Substitutions in a minibinder against a Desulfovibrionaceae STAS domain-containing protein

The target was a STAS domain-containing protein from Desulfovibrionaceae.

Target sequence: MRLSCPIDAADTASHGYTQIMSRIAITNRHGVLWARSDGPLGNPAALGLETAVLEAATIGRYAVSVLDLTQTPSIDSSGVGALVRLQTALATKGRRLILANPCPAVADELRLRDLHAFFQIAYDLHPDMDQEELLLASDL

Starting binder sequence: SDDLFYIYNPELGASLLIYLDEDNDDDDEEIFVVRIDIEGIGQNEELYNFFKDKADKIVKDGDSVSMYFYVSKEKAKEYRKKFMEIMGLQ

All structures and outcomes reported here were computed, so the comparisons reflect predictions and not measured affinities.

The first candidate carried Y6Q in binder strand 1 and E11A in the following loop, and its predicted affinity was far lower than that of the start. Binder Y6 had rested against target I24, I26 and A52, with a backbone hydrogen bond to I26. The variant could not be placed reliably. Losing an aromatic ring from this hydrophobic patch was a plausible cause, although neither substitution was tested alone.

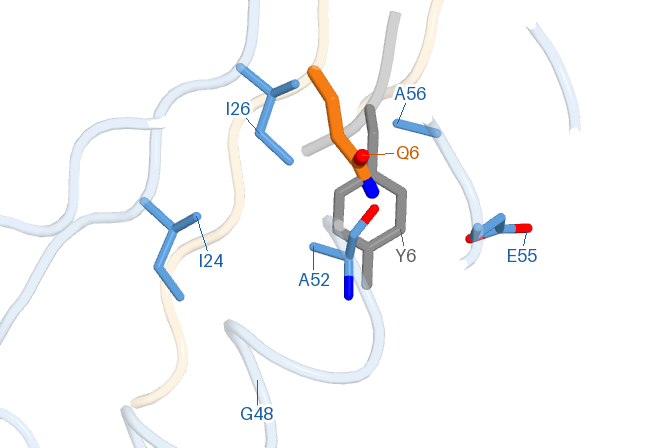
Y6Q beside target I24, I26 and A52, with the old side chain in gray, the new one in orange and target residues in blue. Throughout, dashed lines are the polar contacts of just the one model drawn; the discussion ignores those that don't recur across predictions.

Loop substitution D3P, combined with Y19K in strand 2, was predicted to bind far more weakly than the start. Binder D3 had only grazed target N28 and Y62, whereas Y19 had covered target I59. No dependable complex emerged, and lysine may have been a poor partner for that nonpolar side chain.

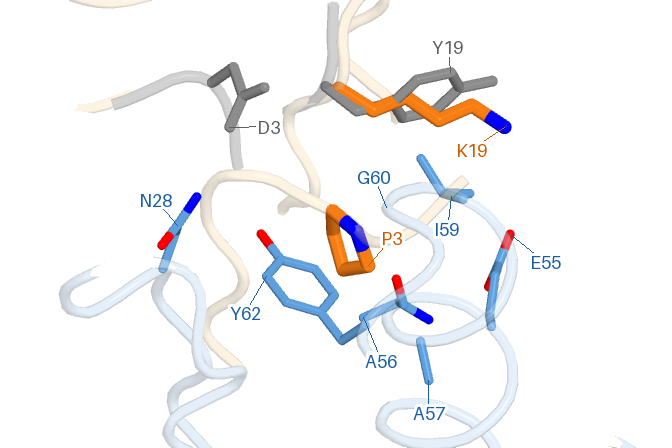
D3P and Y19K, laid onto the earlier pose, near target N28, I59 and Y62.

With L17P and Y19E, both in strand 2, predicted affinity again fell sharply, and the binding mode was uncertain. Binder L17 had lightly touched target E55 and I59. Proline could have disrupted the strand, while glutamate replaced the ring on target I59 with a negative charge near E55.

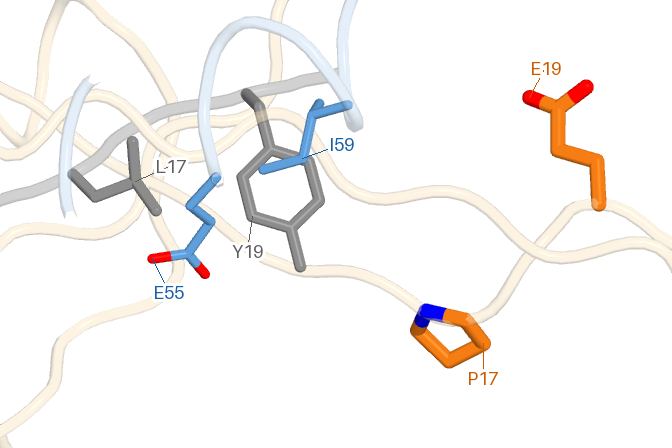
L17P and Y19E, laid onto the earlier pose, near target E55 and I59.

A candidate pairing I7V in strand 1 with S66T in strand 5 was predicted to bind more weakly than the start. Binder I7 had leaned on target R23, and S66 had no persistent contact. Without a reliable model of the variant, the cause remained unclear.

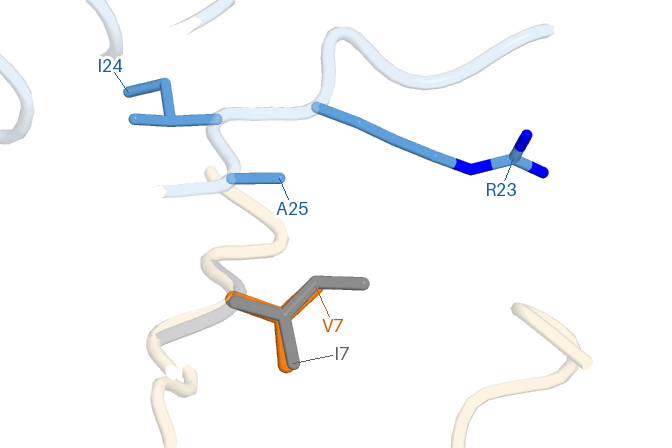
I7V beside target R23, I24 and A25.

Combining F5V and I7V in strand 1 gave a far lower predicted affinity. The original side chains had met target T27 and R23, respectively. Shortening both may have removed useful packing, but no trustworthy pose was available to confirm this.

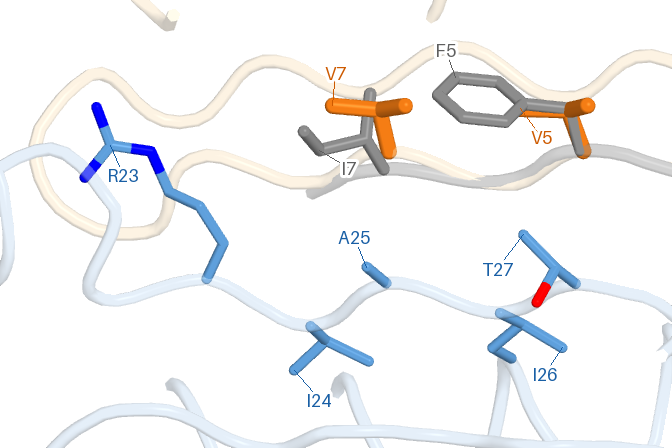
F5V and I7V, laid onto the earlier pose, along target R23 to T27.

L4W, alone in strand 1, was predicted to bind far more weakly. Binder L4 had fitted against target A56 and Y62. The variant had no well-defined placement, suggesting that tryptophan was too bulky for this site.

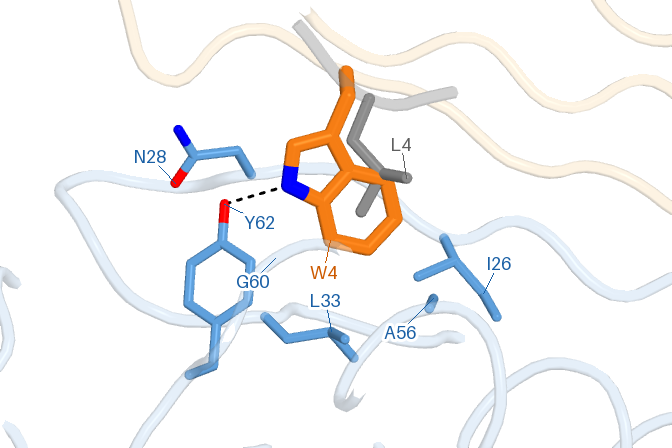
L4W among target I26, L33, A56 and Y62.

Predicted affinity was also far lower for F5I with Y8F, both in strand 1, so the start remained the current lead. Binder Y8 had contacted target I24 and G48 and paired its backbone with I24. The substitutions removed its hydroxyl and the ring against target T27, and the uncertain model could not distinguish their effects.

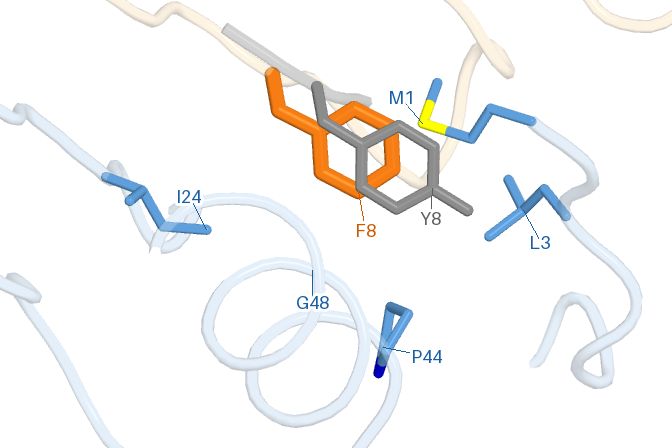
Y8F near target I24, P44 and G48.

The candidate bearing E11M in the loop and E85K in helix 2 was predicted to bind far more tightly and became the current lead. Binder E11 had brushed target S22, but neither new residue held a steady contact, so their own contacts did not explain the gain. Elsewhere, the backbones of binder S1 and L89 gained hydrogen bonds to target Y62 and R23, respectively, while binder L4 lost its packing on Y62 and I7 its packing on R23.

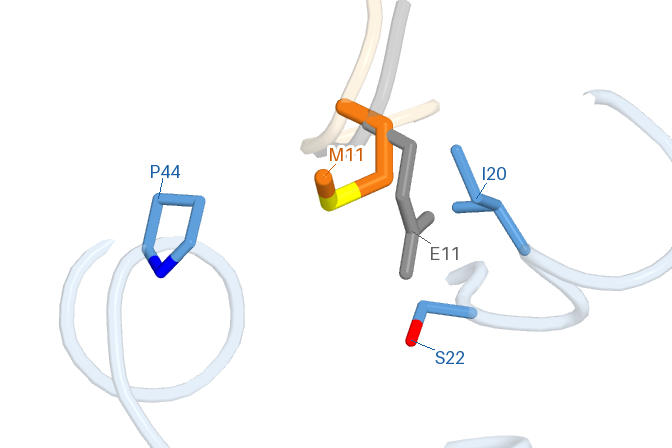
E11M near target I20, S22 and P44.

Adding N9L in strand 1 raised predicted affinity, and this substitution was also carried forward. Asparagine had scarcely reached target S22, whereas leucine lay against target R23, probably using the nonpolar stretch of the arginine side chain. Binder P10 and M11 gained packing on target I24 and S22, respectively. Binder Y6 gained a hydrogen bond to target E55 but left I24, and the contacts of binder I7 with target A25 and of the L89 backbone with target R23 were lost.

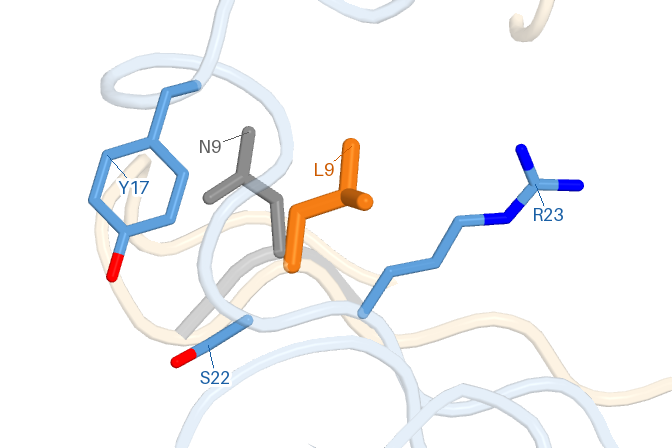
N9L near target Y17, S22 and R23.

Y6M, together with R35H in strand 3, was predicted to bind more weakly than the current lead. Methionine kept the backbone pairing with target I26 and the packing on I26 and A52, but lost tyrosine's packing and hydrogen bond with E55. Histidine made only marginal contact with E55, where arginine had formed a salt bridge. Poorer engagement of this target glutamate was the likely cost.

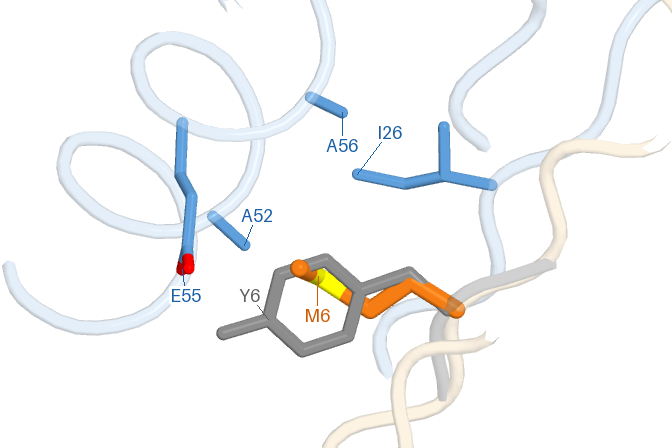
Y6M beside target I26, A52 and E55.

For Y8G with R35E, predicted affinity was far lower. The binder shifted: its residue 8 paired with the backbone of target T18 instead of I24, and its residue 35 traded the salt bridge to target E55 for hydrogen bonds to N28 and Y62. Binder S1, F5 and M11 also lost contacts. Repulsion between binder E35 and target E55 may have driven the move.

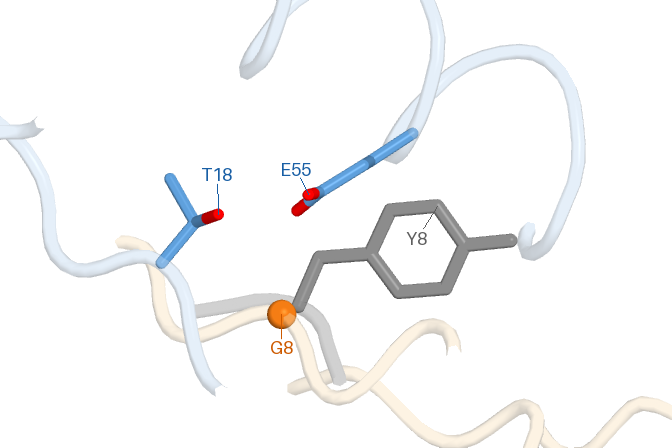
Y8G with target T18 and E55, the old binder laid onto the new pose.

F5V and I7V, now made in the current lead, were predicted to weaken binding greatly. Binder V5 only skimmed target I26 and T27, and V7 lost the packing on target R23, making slight contact with I24. In this pairing, the valines appeared too short to cover the target strand.

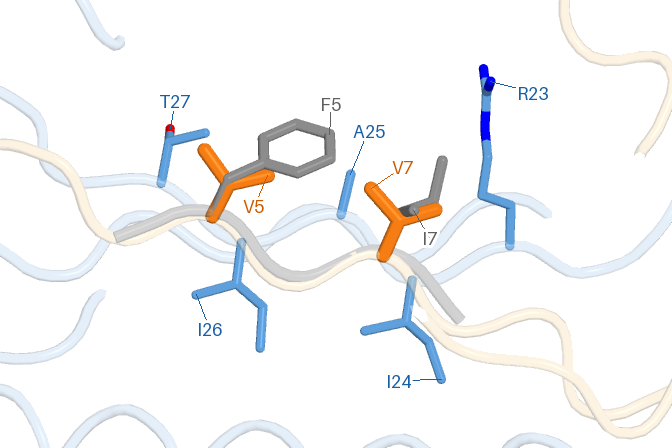
F5V and I7V along target R23 to T27.

The candidate with Y6H and the loop substitution L12G had a far lower predicted affinity and no reliable pose. Binder L12 had hardly touched target Q19, whereas Y6 had engaged target I26, A52 and E55. The smaller, more polar histidine may have suited that patch poorly, though glycine could also have loosened the loop.

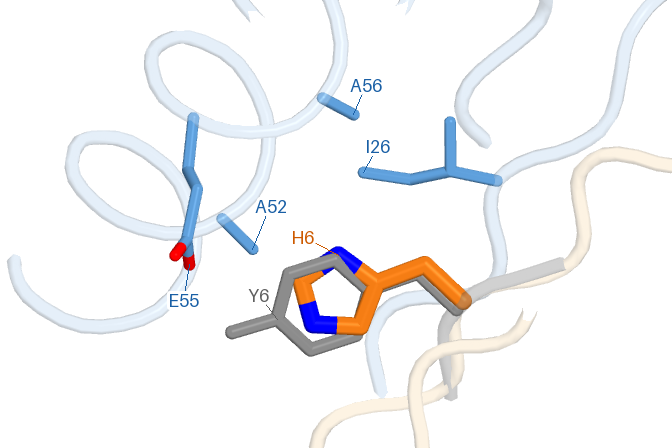
Y6H beside target I26, A52 and E55.

Y8G combined with M11E was predicted to bind more tightly and became the current lead. Binder G8 gave up side-chain packing but kept its backbone hydrogen bond with target I24. The restored E11 retained methionine's packing on target S22 and P44, reached M21, and hydrogen-bonded to the side chain and backbone of S22, plausibly a better match for that polar site. Binder Y6, I7 and L12 gained packing on target I24, A25 and M21, respectively, while Y6 lost its hydrogen bond to E55. Tolerance of glycine here pointed to R35E as the likelier problem in the earlier Y8G candidate.

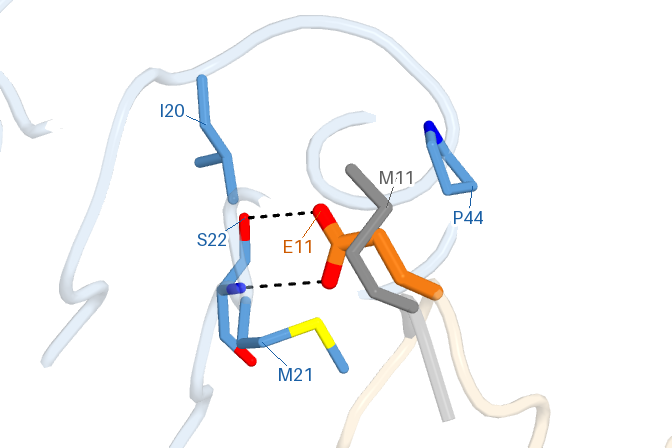
M11E beside target M21, S22 and P44.

S1D at the binder's N-terminus, with E74K in helix 2, left predicted affinity about the same and was not retained. Aspartate replaced a faint contact with target N28 by a hydrogen bond to the backbone of target H30, apparently to little effect. Binder position 74 had no steady contact in either form.

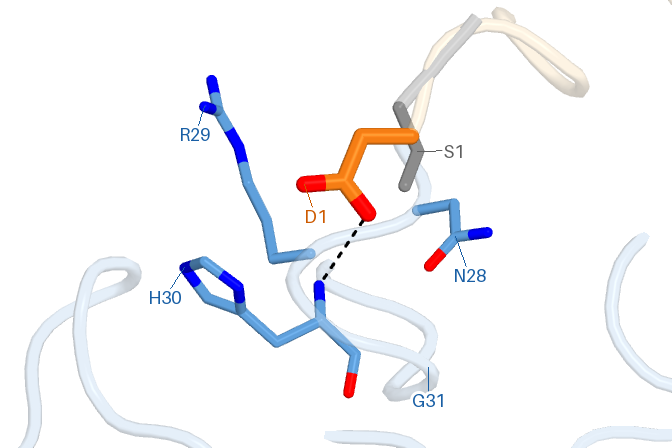
S1D near target N28, R29 and H30.

I7V alone was predicted to bind about as tightly as the current lead, which was kept. Valine lost contact with target A25 but still reached R23. This implicated F5V in the large losses of the double valine candidates, although those were made in different backgrounds.

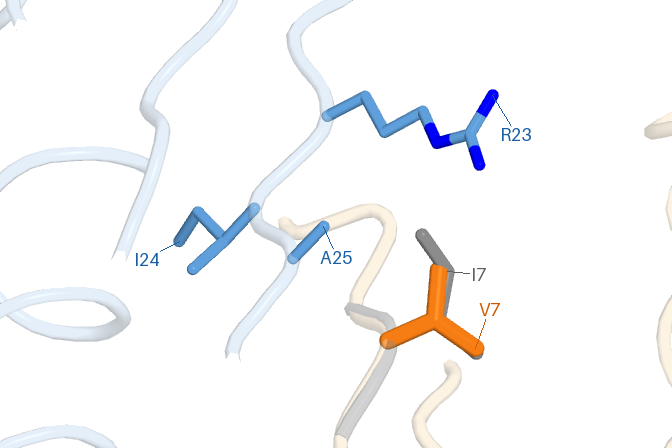
I7V beside target R23, I24 and A25.

The best design overall differed from the start by Y8G, N9L and E85K, with position 11 returned to glutamate. Its predicted affinity was far higher than that of the start, and its interface was modelled with confidence.

Final binder sequence: SDDLFYIGLPELGASLLIYLDEDNDDDDEEIFVVRIDIEGIGQNEELYNFFKDKADKIVKDGDSVSMYFYVSKEKAKEYRKKFMKIMGLQ

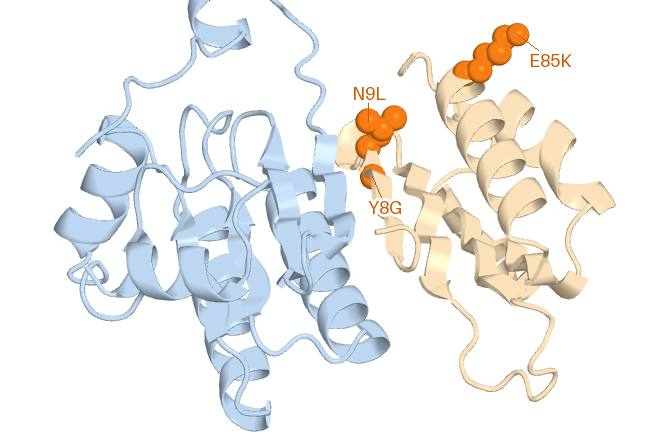
The final complex, with the target in pale blue, the binder in pale orange and the side chains that differ from the start as orange spheres.

Overall, the predictions favored a binder strand paired through the backbones of positions 6 and 8 with target I26 and I24, and lined with hydrophobic side chains of suitable size. These were leucine at 4 against target I26 and A56, phenylalanine at 5 on T27, tyrosine at 6 over I24, I26 and A52, and leucine at 9 along R23. In the best design, binder position 7 accepted isoleucine or valine, and position 8 needed no side chain. Beyond the strand, the models favored binder P10, E11 and L12 around target M21, S22 and P44, binder Y19 on target I59, and binder R35 opposite target E55. They disfavored tryptophan at binder position 4. On the weaker evidence of paired substitutions, they also disfavored losing the aromatic ring at 5 or the tyrosine at 6, placing proline in strand 2, putting a charge at 19, and replacing the arginine at 35, especially with an acidic residue.